# Substitutions in a minibinder against a DUF2267 domain-containing protein

The starting design is a helical minibinder of 65 residues, modelled with its first and third helices lying against a DUF2267 domain-containing protein from the Rhizobium/Agrobacterium group.

Target: MTVPQEFTQASRDFEAVLVDVRDKAMVSTTHRAFTTLEAVLRVFRRRLTAEQGLAFAGLLNVGLRALFVKDWNINEPVADFGTMEQMQAEVMALRHNHNLSPNTAIQDVVAALRSHIDERALLAFLKSVSPEAMYFWGFKGEVE

Starting design: SFRELLRDVLEQYRRVAREANGDESGKSADELLEYFEEHPDEATPILERVVDAIEEALRRQLRRR

Predicted structure:
């Protein structure tokens, strides 16, 4: 098994995100954490213009960046942020394993991701998008 | 897994390169993944370039609209 420091670092960084998501979302495996993470990122991506999404990708470590841009059709219409319930339903629809327990996937995933993204850069980006984007990520915001 | 993620983005990269340059004789996604495993010190920089290329392809699509 050959796992170099640089390859190990990218893999470790991505795995650390998955472990955090697994623990916060209380799912049984890192595979379930992976699909949950992917679904939440896609729901957020749907609400961004292509330019906003590319800017957001620039905040992510390389593994998360790869996941964020995977299978991205930038020609799809930009969705409105809806209610949290509507967006959680979208996450559930994107996951192959439908989860019938209370669904806090968005809140859980963003809480995990905030430990892996420069907080100031993330907040500045979200302010440039909308108050709804800030709310998606659990920010109260400096000005309400 | 991370390996599965890499394989998926390498396939996307290959599709992007093929569409931009036609049926180019480039490394397959599996060949690129094997290269990463054999040259681990090069893996992160190459992954960054692969993702950058995917993002640039998306920017080109955006400019065409």
């Amino acid at each position: 098994m050959t796992v170099p420091q640089e390859f190990t670092q990218a893999s470790r960084d991505f795995e650390a995100v998955l472990v955090d998501v697994r623990d916060k979302a209380m799912v049984s495996t890192t595979h379930r954490a992976f699909t949950t993470l992917e679904a939440v990122l896609r729901v957020f991506r749907r609400r961004l213009t292509a330019e906003q999404g590319l800017a957001f990708a620039g905040l992510l470590n390389v593994g998360l960046r790869a996941l964020f841009v995977k299978d991205w059709n930038i020609n799809e219409p930009v969705a409105d942020f809806g209610t949290m319930e509507q967006m959680q339903a979208e996450v559930m629809a994107l996951r192959h394993n439908h989860n019938l327990s209370p669904n806090t996937a968005i809140q859980d995933v963003v809480a995990a991701l905030r430990s892996h993204i420069d907080e100031r850069a993330l907040l500045a980006f979200l302010k440039s998008v909308s108050p709804e984007a800030m709310y998606f990520w659990g920010f109260k915001g400096e000005v309400e | 897994s991370f390996r599965e993620l890499l394989r998926d983005v390498l396939e996307q990269y290959r599709r992007v390169a093929r569409e931009a340059n036609g049926d180019e004789s480039g490394k397959s996604a599996d060949e690129l993944l094997e290269y990463f495993e054999e040259h681990p010190d090069e893996a992160t920089p190459i992954l960054e370039r692969v993702v950058d290329a995917i993002e640039e392809a998306l920017r080109r699509q955006l400019r065409r609209r």

On binder helix 1, F2 and L5 cover a largely nonpolar patch around target F14, while D8, V9 and Q12 meet the target stretch from A66 to D71. Binder helix 3 runs across target V62, R65, A66 and V69 toward W72 and I74, with binder D52 and E55 forming salt bridges to target R65. All structures here are predictions, and each effect on binding is computed from them rather than measured.

## 1. E37R

Binder E37, in helix 2, only grazes target T2. Replacing it with arginine is predicted to be harmless but brings no gain. The arginine makes no lasting contact with the target, which probably explains why reversing the charge matters so little. The starting design is retained.

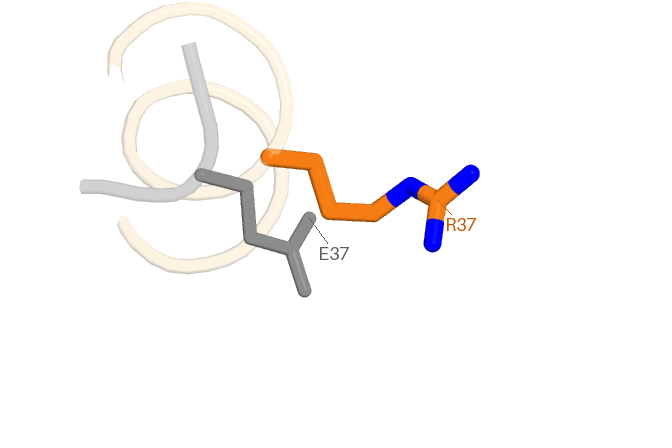
E37R, with no target residue near enough to draw; close-ups show the old side chain in gray, the new one in orange and any target residues in blue. Dashes in these pictures mark polar contacts in a single prediction; the text follows the consensus of the predictions, so the two can differ.

## 2. F2Y

Binder F2 rests against target F7, A10, S11 and F14, and F2Y adds a hydroxyl to its ring. The modelled interaction is essentially unchanged. Tyrosine loses F7 but keeps A10, S11 and F14, suggesting that either aromatic ring can cover this patch. The substitution is not kept.

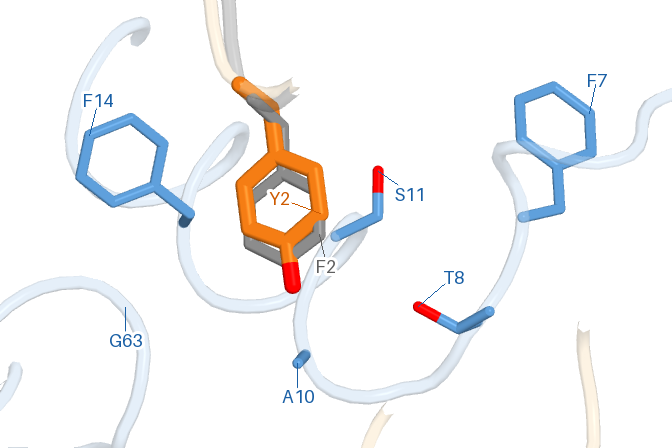
F2Y beside target F7, A10, S11 and F14.

## 3. E55Y

Binder E55, in helix 3, lies against target L54 and forms a salt bridge with target R65. With tyrosine here, the modelled interaction gets much weaker, and the mutant is dropped. The tyrosine still touches L54 and hydrogen-bonds to its backbone, but the salt bridge is gone, and binder R59 loses contact with the same leucine. The new hydrogen bond seems a poor exchange for the charge pair, although the bulk of the ring may also contribute.

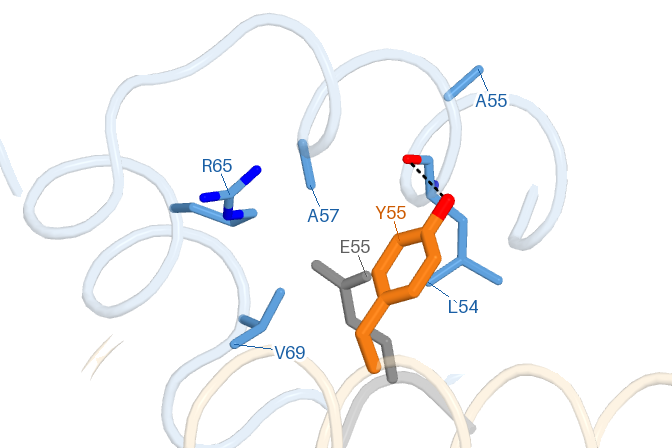
E55Y near target L54 and R65.

## 4. V51L

Binder V51 sits against target R65 and A66. Lengthening it to leucine is predicted to be neutral, so valine stays. Leucine additionally reaches target V62, while binder L5 loses target F34 and binder I54 loses target V69. The local gain may be offset by looser packing elsewhere.

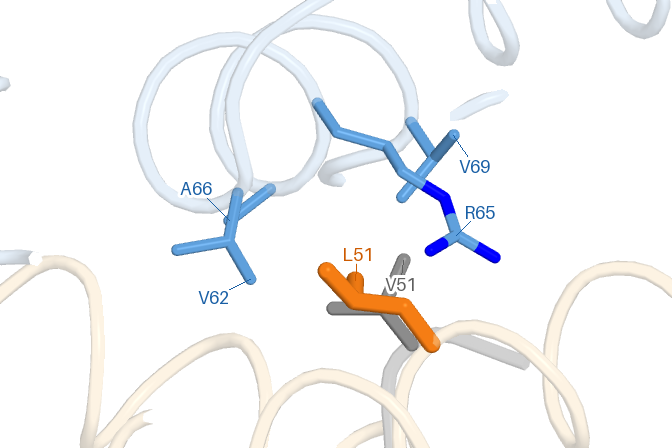
V51L among target V62, R65, A66 and V69.

## 5. D41E

Binder D41, near the start of helix 3, brushes target E6. Glutamate in its place leaves the modelled interaction about as strong as before and is not adopted. It comes only faintly into contact with target P4 and F7, consistent with a peripheral position. The hydrogen bond from binder Q12 to the target V69 backbone disappears, as does the contact of binder R59 with target L54, without evident cost.

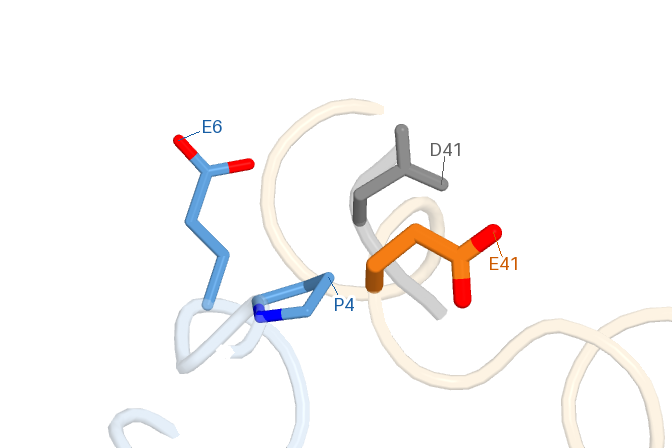
D41E near target P4 and E6.

## 6. P40R

Binder P40 contacts target P4 and F7. Arginine at this position is predicted to be harmless, with no advantage that would carry it forward. It keeps F7 and exchanges P4 for T8. That side chains this different perform alike suggests a permissive edge of the interface.

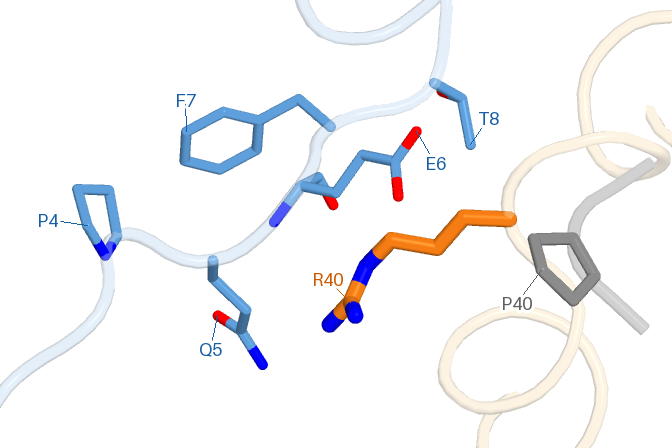
P40R beside target P4, F7 and T8.

## 7. E37H

This mutant puts histidine in place of binder E37, which makes only glancing contact with target T2. The modelled interaction gets neither stronger nor weaker. Histidine does settle against target Q5, but a contact at the rim apparently adds little. The starting design remains the best design so far.

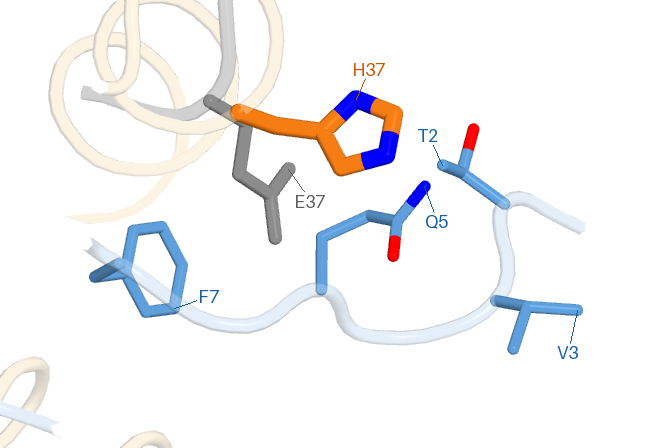
E37H near target T2 and Q5.

## 8. D8H

Binder D8 lies against target K70 and forms a salt bridge with it. Changing it to histidine has no appreciable predicted effect, and aspartate is retained. Histidine still touches K70 and hydrogen-bonds to target D71, while the salt bridge and the bond from binder Q12 to the D71 backbone are lost. One set of polar contacts appears able to stand in for another here.

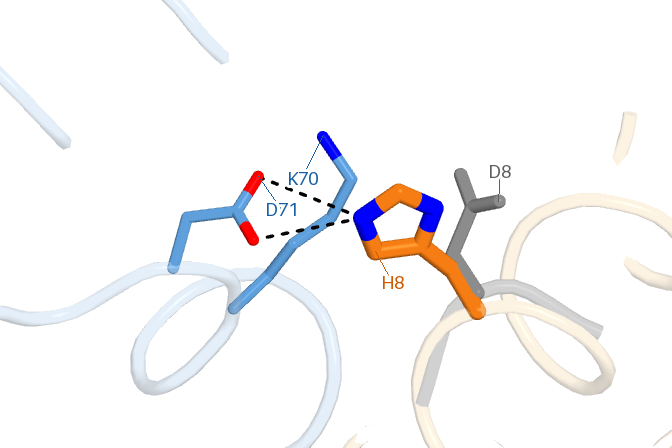
D8H with target K70 and D71.

## 9. V9I

Binder V9, in helix 1, touches target A66, and isoleucine extends it by one carbon. The modelled interaction gets stronger, making this mutant the best design so far. Isoleucine keeps A66 and also reaches target K70, although binder R59 loses its contact with target L54. The extra carbon probably fills space beside the nonpolar stem of the lysine while preserving the branched shape of valine.

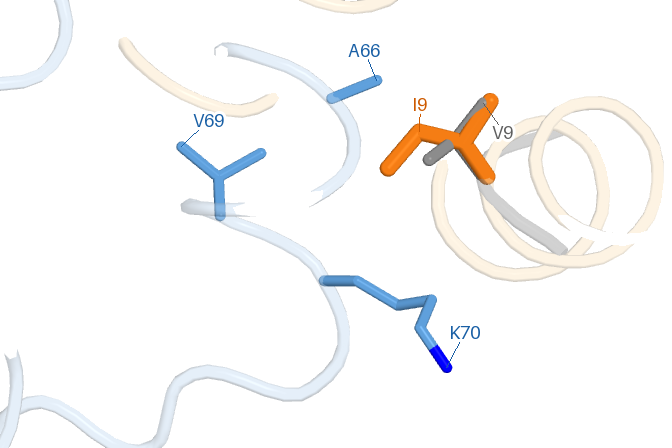
V9I against target A66, V69 and K70.

## 10. D41E

D41E is now made in the V9I background, where binder D41 just skims target T8. The substitution is again predicted to be neutral and is left out. Glutamate has no persistent target contact, so the length of this acidic side chain seems unimportant in either background.

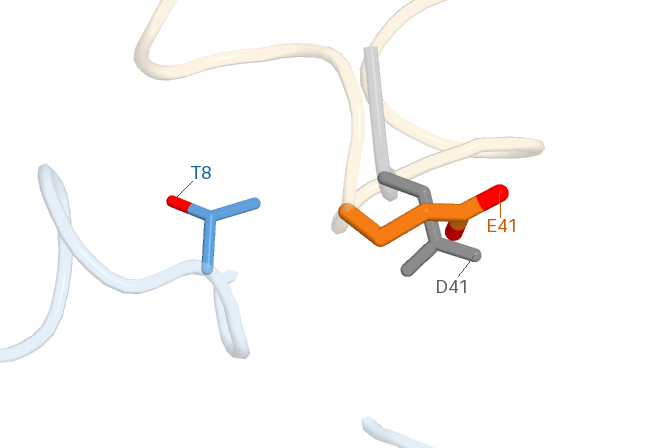
D41E near target T8.

## 11. I9Y

Binder I9, which contacts target A66 and K70, is replaced with tyrosine. This is predicted to be very harmful, so isoleucine stays. The mutant cannot be placed reliably on the target, leaving no new contacts to interpret. A plausible inference is that the space accommodates valine and is better filled by isoleucine, but cannot take a large ring with a polar tip.

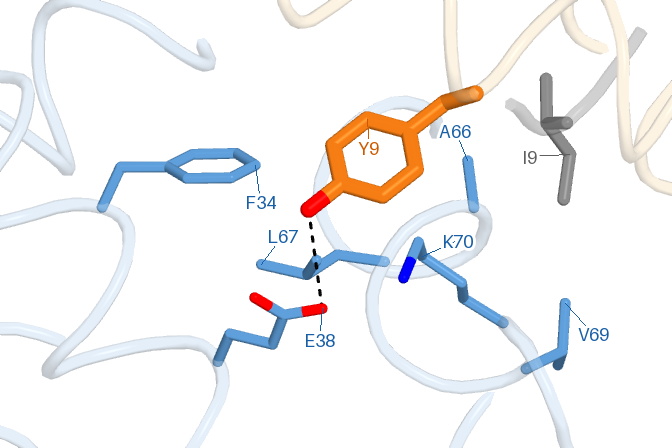
I9Y with target F34, A66, L67 and K70.

## 12. F36I

Binder F36, in helix 2, has no consistent contact with the target. Exchanging it for isoleucine is predicted to be helpful, and the mutant carrying V9I and F36I becomes the best design so far. Isoleucine does not engage the target either. Elsewhere, binder R15 gains a salt bridge to target D71, and binder L58 loses contact with target L54. Local contacts do not explain the improvement, but altered packing within the binder might adjust how its helices meet the target.

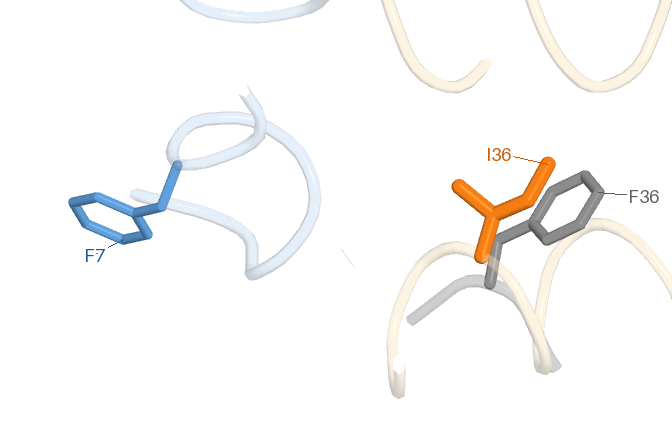
F36I near target F7.

## 13. D52E

Binder D52 forms a salt bridge with target R65. Extending it to glutamate makes little difference to the modelled interaction, and the mutant is set aside. The longer side chain gives up the bridge and only brushes the arginine. This charge pair may be dispensable because binder E55 still pairs with the same target residue.

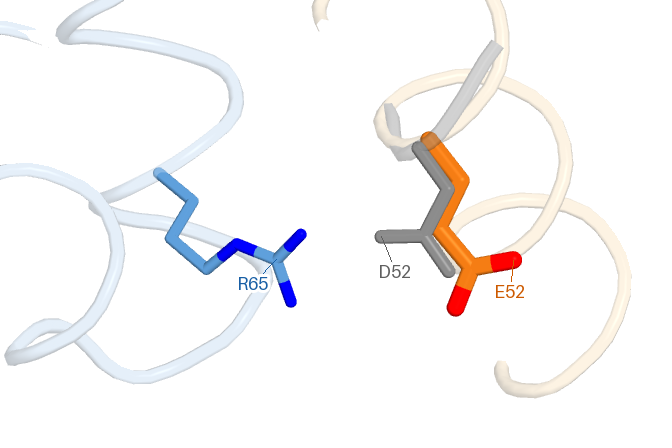
D52E beside target R65.

## 14. D8E

Binder D8, the salt-bridge partner of target K70, is lengthened to glutamate. The change is predicted to be harmless but unhelpful, so it is not kept. Glutamate preserves both the packing and the bridge with K70, yet brings its negative charge close to target E38. Any benefit of the longer reach may be cancelled by repulsion.

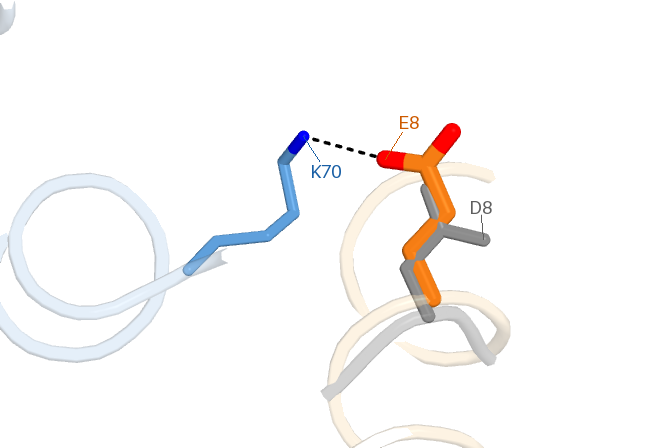
D8E beside target K70.

## 15. R59A

In the best design so far, binder R59 makes only marginal contact with target L54. Trimming it to alanine leaves the modelled interaction much the same, and the design is not updated. Alanine is similarly marginal against L54, which suggests that the long, charged side chain contributes little.

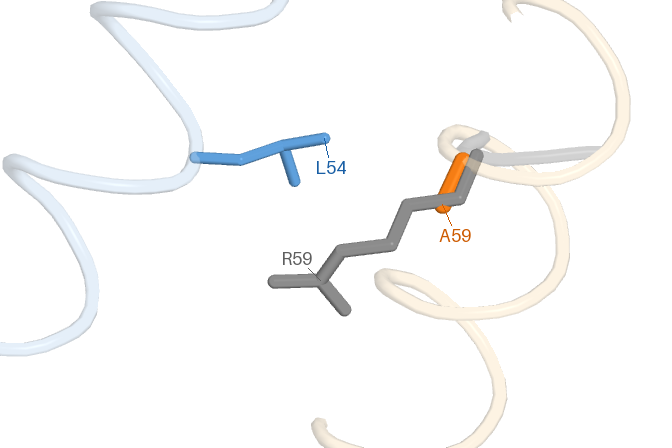
R59A near target L54.

## 16. L62V

Binder L62, late in helix 3, contacts target A50, E51 and I74. Shortening it to valine is predicted to be neutral, and leucine is retained. Valine keeps only E51, but binder L58 regains target L54. This end of the helix may be able to redistribute its packing to make up for a smaller side chain.

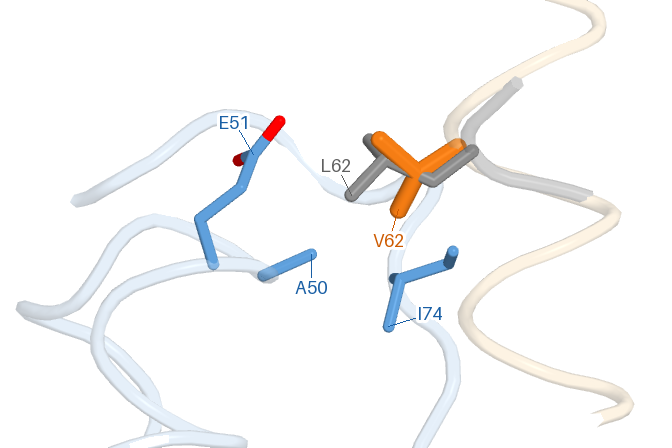
L62V with target A50, E51 and I74.

## 17. V51A

Binder V51, against target R65 and A66, is cut back to alanine. The modelled interaction becomes far weaker, and the substitution is rejected. Alanine keeps R65 but no longer reaches A66. Binder E55 picks up target V69, while binder Q12 loses its hydrogen bond to that residue's backbone. Since leucine is tolerated here, the likely problem is too little nonpolar bulk at the centre of the interface.

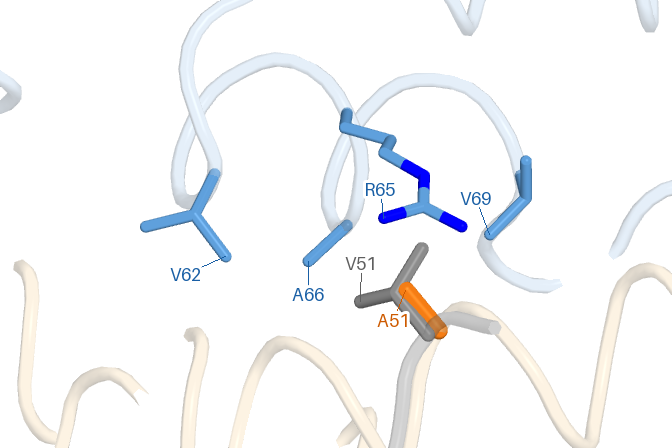
V51A among target V62, R65, A66 and V69.

## 18. L5V

Binder L5 nestles among target F14, F34, G63, A66 and L67. Valine in its place is predicted to be harmful and is not carried forward. It keeps F34, A66 and L67 but loses F14 and G63. Binder P40 gains contact with target F7, while binder Q12 loses its bond to the target V69 backbone and binder R15 its bridge to target D71. Valine is probably too short to fill the pocket, and helix 1 may shift as a result.

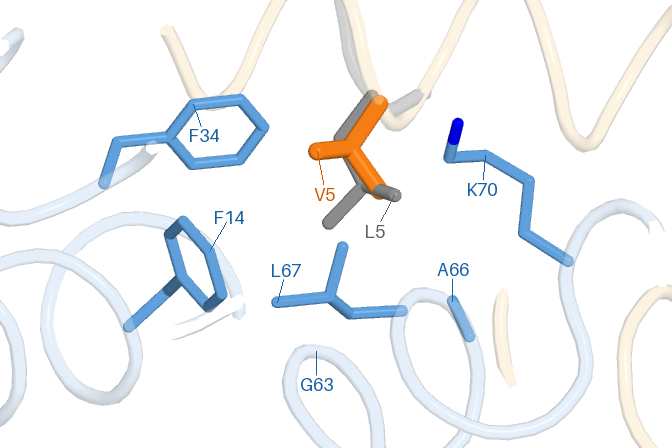
L5V among target F14, F34, G63, A66 and L67.

## The resulting design and what the target favors

The best design overall carries V9I and F36I. Its modelled interaction is much stronger than that of the starting design, and its interface is predicted with confidence.

Final design: SFRELLRDILEQYRRVAREANGDESGKSADELLEYIEEHPDEATPILERVVDAIEEALRRQLRRR

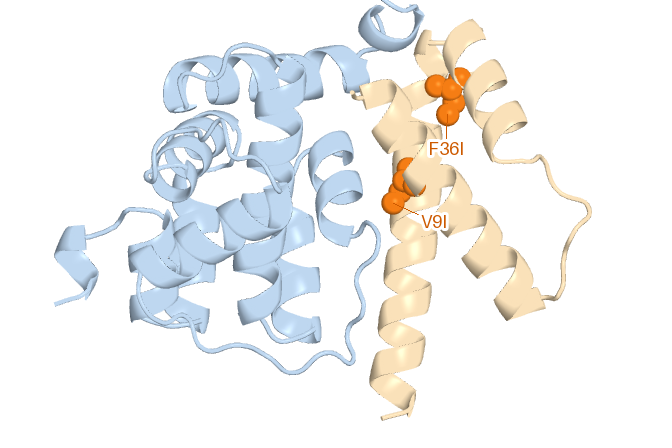
The final complex, with the target in pale blue, the binder in pale orange and the side chains changed by V9I and F36I as orange spheres.

The predictions favor closely fitted aliphatic side chains around target A66. Binder position 5 prefers leucine, which reaches target F14 and G63. Position 9 does best with isoleucine among the residues tried, and position 51 accepts valine or leucine. Beside this core, phenylalanine or tyrosine serves at position 2. Away from the contact surface, isoleucine is favored over phenylalanine at position 36, for reasons that remain uncertain.

Among the polar contacts, the predictions favor keeping binder E55 paired with target R65, though only tyrosine was compared with it. The salt bridges from binder positions 8 and 52 appear replaceable. Binder Q12 and R15 engage the target around D71 but were not themselves varied. The substitutions tried at binder positions 37, 40, 41, 59 and 62 have little predicted effect. The changes to avoid are shrinking binder L5 or V51 and introducing tyrosine at position 9 or 55.